Student: The target is a hydrolase from Pedobacter, with this sequence: MKKSLLLFCFVVLFAASGKSQTIPVKYQELLKKMVANKTSDQLIGFAKTLIGIPYRYASSNPAIGFDCSGFVSYVFHNFGVNVPRSSTEFNQAGTPVKLENAKVGDVLIFTGTNPRKRVVGHVGIIADIEGDTIKFIHSTSGKAHGVTVTTLNPYYKSRLMRAVSIL

The starting nanobody, numbered sequentially along its chain like the target, is: QVQLQESGGGLVQAGGSLRLSCAASGRTDSIKIMGWFRQAPGKEREFVAAILWIAGNTNYADSVKGRFTISRDNAKNTVYLQMNSLKPEDTAVYYCAALEVFPGLELYDYWGQGTQVTVSS

The predicted pose of the binder on its target:
Amino acid sequence: MKKSLLLFCFVVLFAASGKSQTIPVKYQELLKKMVANKTSDQLIGFAKTLIGIPYRYASSNPAIGFDCSGFVSYVFHNFGVNVPRSSTEFNQAGTPVKLENAKVGDVLIFTGTNPRKRVVGHVGIIADIEGDTIKFIHSTSGKAHGVTVTTLNPYYKSRLMRAVSIL
Amino acid sequence: QVQLQESGGGLVQAGGSLRLSCAASGRTDSIKIMGWFRQAPGKEREFVAAILWIAGNTNYADSVKGRFTISRDNAKNTVYLQMNSLKPEDTAVYYCAALEVFPGLELYDYWGQGTQVTVSS
């Protein structure tokens, strides 16, 4: 005799009360993004004030110059954000992102000048995204010999290892 | 620790305007965002507008873009919602909210008691 189907005690699952002091989750993400996006803009604005400071091996001192990761660490530390000092440690920093999903303030990690040797040799910060065009700010020992903005062209794309989001 | 007091609600005819105010008091030093939400009877509370407390950047719900403007008076610790071209569907209780944002993106939110806006045809 199968007569147990008439005793459905529906567990009343508690939705958050109508007087909840908690912002709904979908709006929490919107508001967090507003804060994060503003921080990225301020960080890049600061980084651009450093354009023209010369390249200096193993330095993070703006008075004498920057190496690639010394520049990146100086910029992030100015905003109270802890990041590695060495470029090789950036592989383990932050959250990996696909380049198509990257945003202003994300860090680009590159090989050295030989793109076939897949070892970290350079880093920079995404400064601008306009359509498919990405520009990044970095301290380079190349032609500019210092802090400059560079387009992510085919040469730098060939050296690209990953993008990471730190903010 | 943060108290919010809304004012400026009321009854207005469609096409009219209202200006809501929200005065913040208490420990306001940690507030990152001020904003407005609304709740119509039988509906969920929905976002209307937000402003970054220091930077002044704004965001709006699509349903109010071009009609509503959020602004801030730093000296008075007050945010405003200027509501123009009001429609009957804007009828709701309007709530002021203030948000602290801590490291790790933890949100702590404070709410006012709400002010009624009624738009008649």

Tutor: None of these binders has been made or assayed, so all structures and binding effects are predictions.

Student: What does D109N do?

Tutor: Predicted affinity increases. In the binder's CDR3, Asp109 rests against target Ile23 and hydrogen-bonds to its backbone. Asn109 keeps both interactions and also bonds to the backbone of target Gln21, plausibly because an amide can donate hydrogen bonds as well as accept them. Target Val35 meanwhile trades binder Leu52 for Leu105 as a partner. This variant becomes the template for further changes.

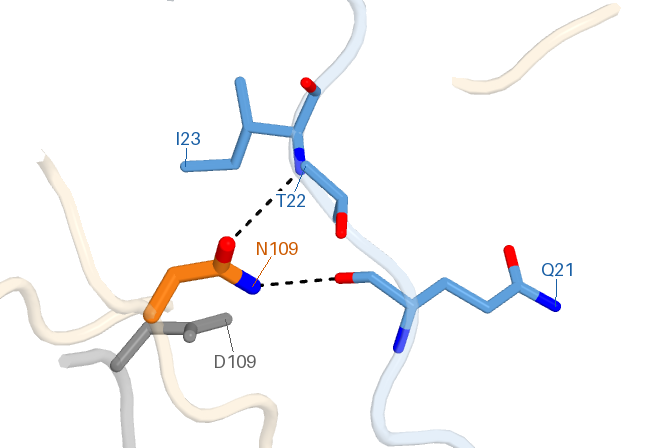
D109N is shown with target Gln21, Thr22 and Ile23, with the old side chain gray, the new one orange and the target residues blue. The close-ups each come from a single predicted structure, whose polar contacts are dashed; only those that persist from model to model count as bonds in the text.

Student: What about I33Y+L105F?

Tutor: The predicted effect is strongly negative. In the template, CDR1 Ile33 meets target Leu31 and Val35, while CDR3 Leu105 meets target Lys32 and Val35. Aromatic rings may be too bulky against this helix, but the variant cannot be placed reliably, and neither change can be blamed alone.

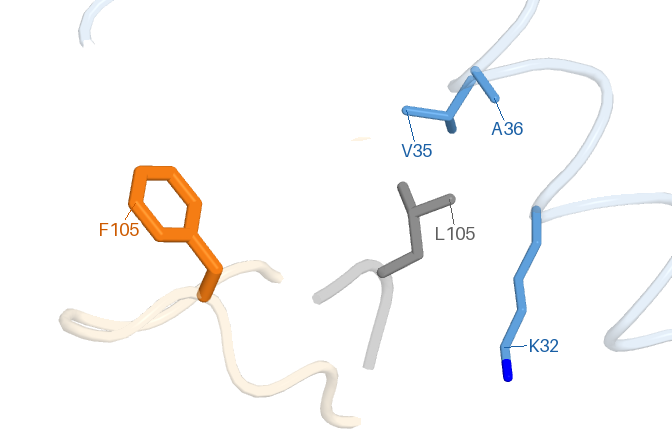
L105F is laid onto the template's pose beside target Lys32, Val35 and Ala36.

Student: How does T58S+L107G fare?

Tutor: It is expected to reduce affinity sharply. CDR2 Thr58 only grazes target Met34, whereas CDR3 Leu107 lies against target Gln28 and Lys32. Glycine removes that side chain and loosens the loop, making it the likelier cause, though the changes come together and the new contacts are uncertain.

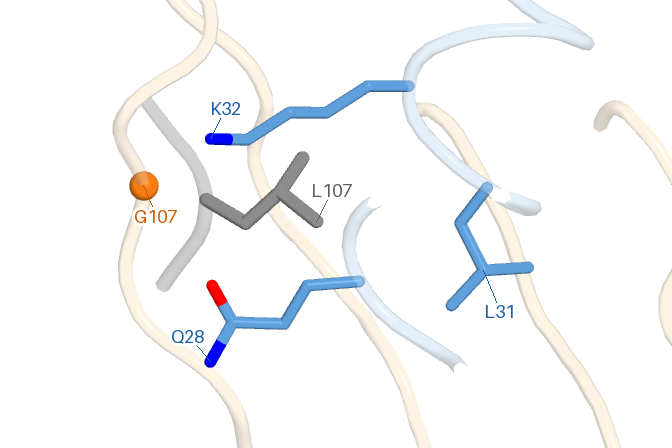
L107G is overlaid on the template's pose with target Gln28, Leu31 and Lys32.

Student: And I54V+E100K?

Tutor: Predicted affinity is essentially unchanged. Neither CDR2 position 54 nor CDR3 position 100 has a lasting contact with the target, before or after, which may be why even a charge reversal goes unnoticed. The template stays.

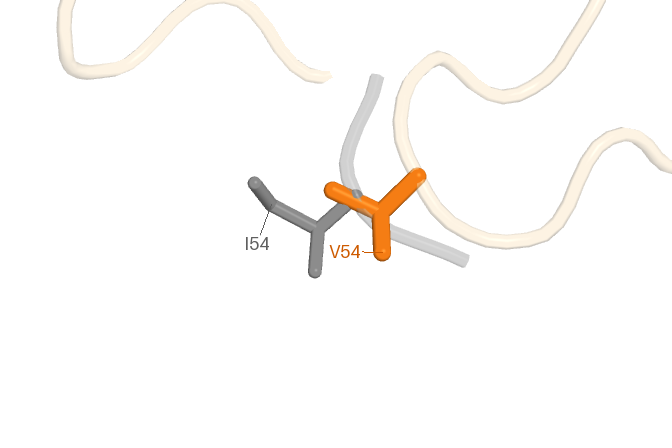
I54V is shown with no target residue near enough to draw.

Student: What happens with N57F+N109D?

Tutor: The predicted effect is neutral. CDR2 Asn57 merely brushes target Met34 and Lys38, while Phe57 settles against Lys38. Binder Asp109 still touches target Ile23 but lacks the asparagine's hydrogen bonds to the target backbone. Elsewhere, CDR1 reaches target Gly80 and Asn82, and binder Ile33, Ala55 and Leu99 give up helix contacts. Gains and losses may cancel, and neither change is kept.

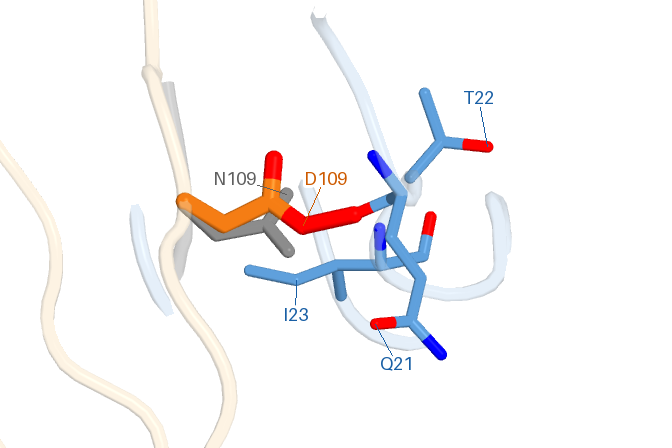
N109D appears with target Gln21, Thr22 and Ile23, with the old binder laid onto the new pose.

Student: What comes of T58F+L107F?

Tutor: Predicted affinity decreases. Rings replace binder Thr58, at the edge of target Met34, and binder Leu107, against target Gln28 and Lys32. No dependable pose emerges, so the contacts cannot tell us which ring is the trouble.

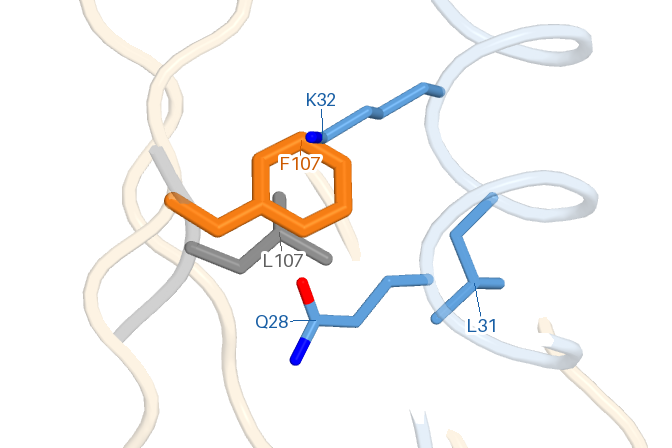
L107F is shown with target Gln28, Leu31 and Lys32.

Student: And L107P by itself?

Tutor: It is predicted to diminish binding greatly, and here the loss belongs to binder position 107 alone. The bound arrangement is uncertain, but proline constrains the backbone and probably cannot reach target Gln28 and Lys32 as leucine does. A need for leucine's size and shape would also fit the glycine and phenylalanine variants.

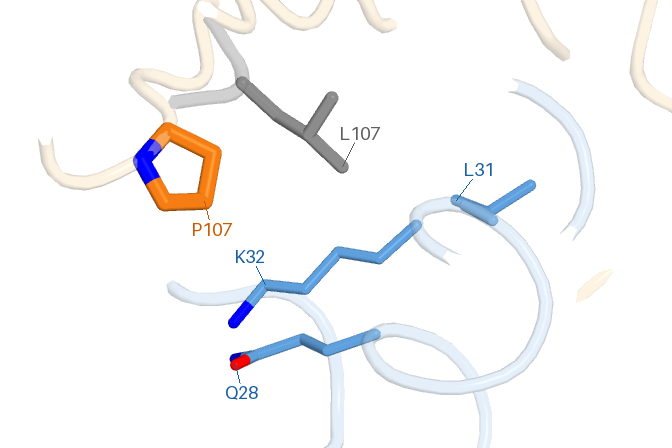
L107P is shown beside target Gln28, Leu31 and Lys32.

Student: What does A50V+N59R do?

Tutor: Predicted affinity decreases steeply. In the template's CDR2, Ala50 and Asn59 both sit against target Met34, and Asn59 also meets target Leu30. Larger residues, one of them charged, may crowd this hydrophobic patch, although there is no trustworthy pose to confirm it. The template still carries only D109N.

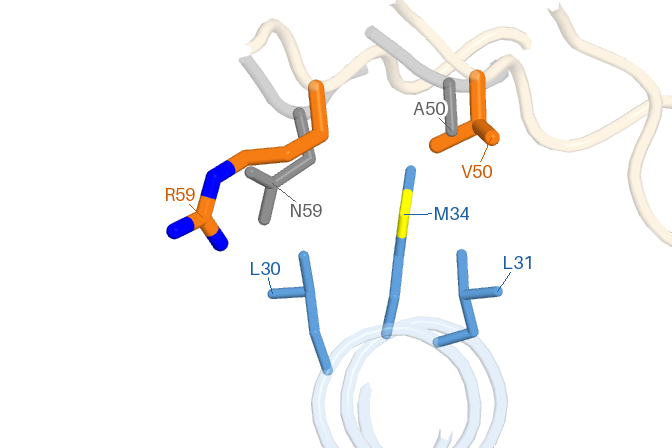
A50V+N59R is shown with target Leu30, Leu31 and Met34.

Student: How about S30I+K32G?

Tutor: This pair is predicted to boost binding. In CDR1, Ser30 and Lys32 have no persistent target contact, while Ile30 lightly touches target Asn82 and Gly32 skims target Gly80. More happens elsewhere: binder Ile54 meets target Asn78, binder Ala55 forms a backbone-to-backbone hydrogen bond with it, and binder Val101 reaches target Gly80. Binder Leu52 and Ala55 let go of target Lys38. The benefit may come from the loops settling differently, though neither change is isolated. Both enter the template.

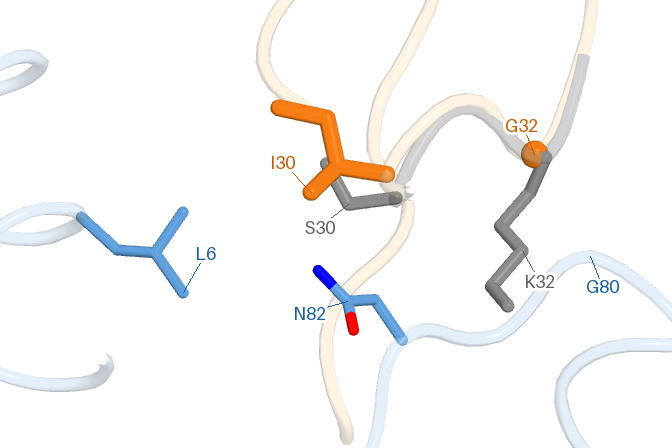
S30I+K32G appears with target Leu6, Gly80 and Asn82, with the old binder laid onto the new pose.

Student: What about L107E+Y108L?

Tutor: The predicted effect is heavily negative. Binder Tyr108 has no stable target contact, though it could support CDR3's shape. Glutamate at binder position 107 might seem a partner for target Lys32, but the variant has no reliable pose. Leucine's nonpolar fit along the side chains of target Gln28 and Lys32 may matter more than charge.

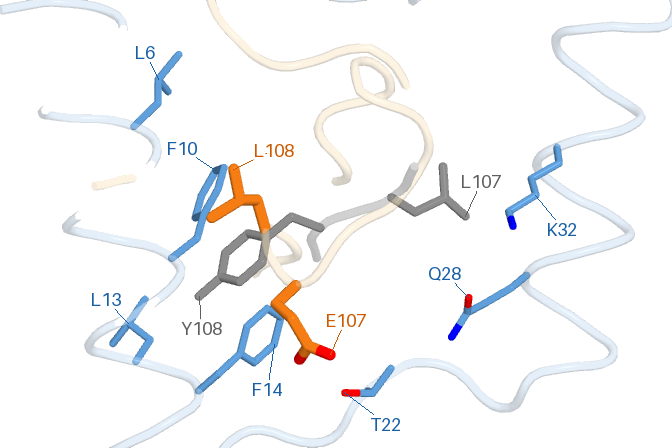
L107E+Y108L is laid onto the template's pose with target Leu6, Phe10, Leu13, Phe14, Thr22, Gln28 and Lys32.

Student: And R27L+L52Q?

Tutor: Predicted affinity holds about level. CDR1 position 27 stays out of steady contact. In CDR2, Leu52 lies on target Met34, whereas Gln52 lies on target Val35. Hydrogen bonds appear from binder Ile30 and Asn57 to target Asn82 and Gln42, respectively, but binder Ala55 loses its bond to target Asn78 and binder Val101 leaves target Gly80. It looks like an even trade, and the template stands.

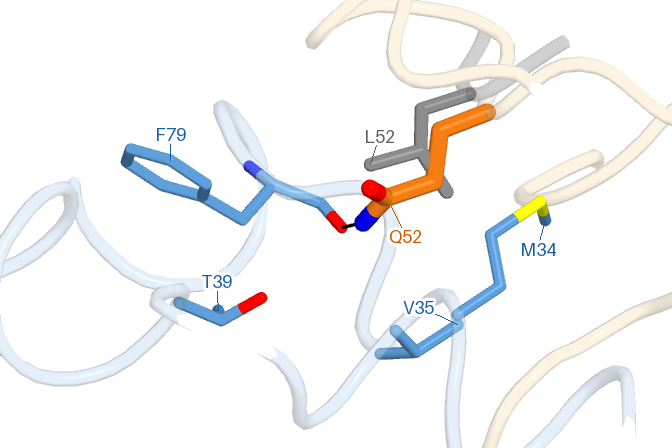
L52Q is shown with target Met34, Val35, Thr39 and Phe79.

Student: What does I54V+N57F give?

Tutor: It is expected to enhance affinity. Binder Val54 keeps isoleucine's contact with target Asn78. Binder Asn57 reaches only target Lys38, while Phe57 spans Lys38 and Gln42, its ring presumably covering their methylene groups. The backbone of binder Ile30 also bonds to target Asn82, and binder Leu105 meets target Ala36. Each change appears in an earlier neutral variant, so the accompanying change or the altered CDR1 may matter. Both are carried forward.

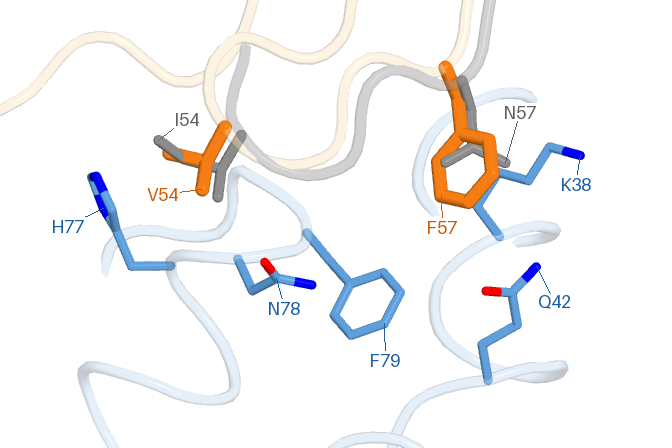
I54V+N57F is shown with target Lys38, Gln42, His77, Asn78 and Phe79.

Student: How does A50L+N59L turn out?

Tutor: It is predicted to diminish binding severely. Binder Ala50 and Asn59 both touch target Met34 in the template. Leu50 meets target Leu31 instead, and Leu59 covers target Leu30 and Met34. Those pairings look reasonable, but in CDR3, Leu99 loses target Leu31, and Leu107 loses target Gln28 and Lys32. Added bulk may displace CDR3, which would fit A50V+N59R too.

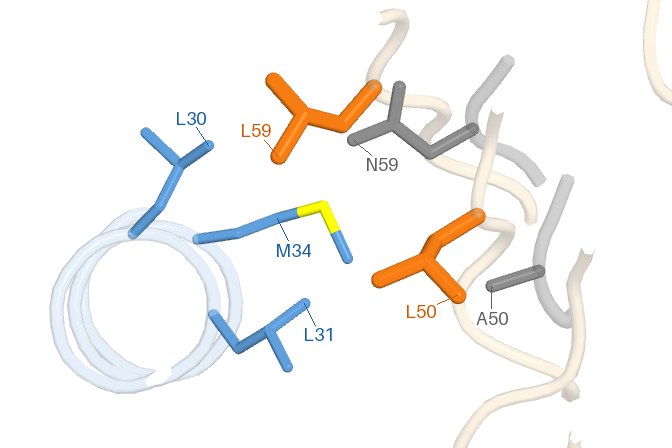
A50L+N59L is shown beside target Leu30, Leu31 and Met34.

Student: What about P103F?

Tutor: Predicted affinity decreases. CDR3 Pro103 nestles among target Asn82, Val83, Ala93 and Ile166. Phe103 extends to target Pro84 and Gly94 and makes a backbone hydrogen bond with Asn82. However, binder Ile30 loses its own bond to that asparagine, and binder Leu99 and Leu105 part from target Leu31 and Ala36, respectively. The local gain seems to cost fit elsewhere, so proline stays.

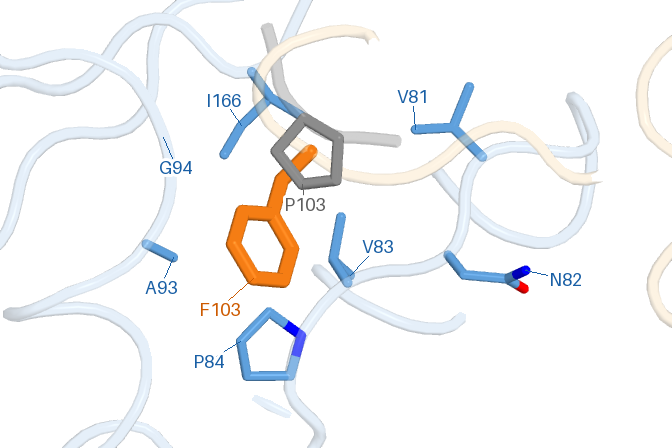
P103F is shown with target Val81, Asn82, Val83, Pro84, Ala93, Gly94 and Ile166.

Student: And A55R+E100K?

Tutor: The predicted effect is positive. Binder Ala55 bonds to target Asn78 through the backbone; Arg55 also hydrogen-bonds to Asn78 and lays its long side chain on target Phe79. Binder position 100 only grazes target Asn82 either way. Binder Ile30 gains target His77, and the backbones of binder Val101 and Leu105 bond to target Asn82 and Ile166, respectively, although Leu105 leaves target Ala36. Arginine seems the likelier contributor, but no variant isolates it. Both join the template.

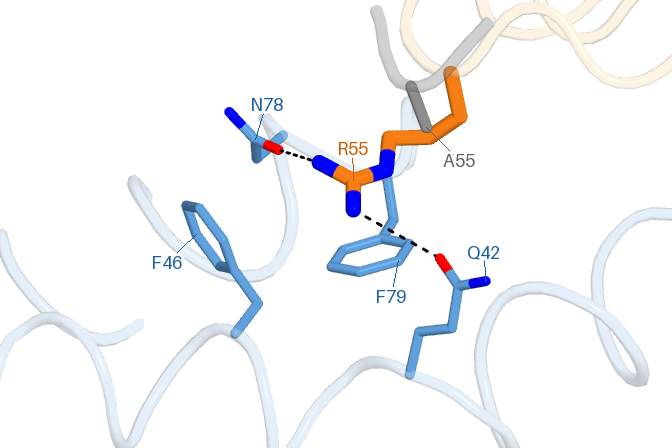
A55R is shown with target Gln42, Phe46, Asn78 and Phe79.

Student: What does R55G+F57N do?

Tutor: It is expected to reduce affinity. Binder Gly55 gives up arginine's hold on target Asn78 and Phe79 and scarcely reaches target Gln42. Binder Asn57 retains target Lys38 but loses Gln42. Binder Val54 picks up target Phe79, apparently too little to replace the larger side chains, so the template is retained.

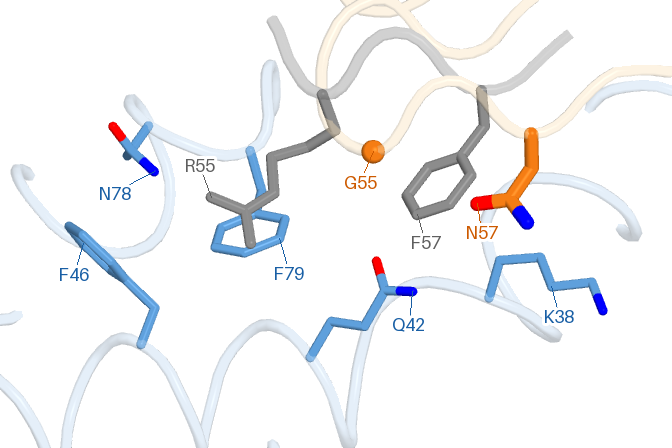
R55G+F57N is shown with target Lys38, Gln42, Phe46, Asn78 and Phe79.

Student: Which design is best overall?

Tutor: The one carrying S30I+K32G+I54V+A55R+N57F+E100K+D109N. Its predicted binding is far better than the starting nanobody's, and its interface is modelled with confidence. Its sequence is: QVQLQESGGGLVQAGGSLRLSCAASGRTDIIGIMGWFRQAPGKEREFVAAILWVRGFTNYADSVKGRFTISRDNAKNTVYLQMNSLKPEDTAVYYCAALKVFPGLELYNYWGQGTQVTVSS

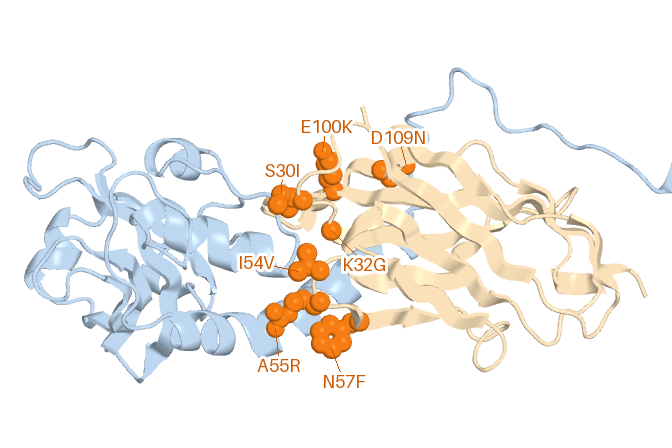
The whole final complex is shown with the target pale blue, the binder pale orange and the side chains that differ from the start as orange spheres.

Student: So what does this target want from a binder?

Tutor: The predictions favor aliphatic side chains along the target helix from Gln28 to Val35, supplied by binder Ile33, Leu52, Leu99, Val101, Leu105 and especially Leu107. Framework aromatics Phe37, Phe47 and Trp111, which are never varied, cover target Gln21, Ile23, Tyr27 and Leu30. Beside them, an amide at binder position 109 suits the target's backbone.

In CDR2, they favor a long hydrogen-bonding residue at 55, facing target Asn78 and Phe79, together with an aromatic at 57 over target Lys38 and Gln42. In CDR1, Ile30 paired with Gly32 suits the target loop around Gly80 and Asn82. CDR3 keeps a compact Pro103, flanked by backbone hydrogen bonds to target Asn82 and Ile166.

They disfavor replacing binder Leu107, enlarging positions 50 and 59 together, and placing aromatics at 103 or at both 33 and 105. Binder position 100 appears to accept either charge.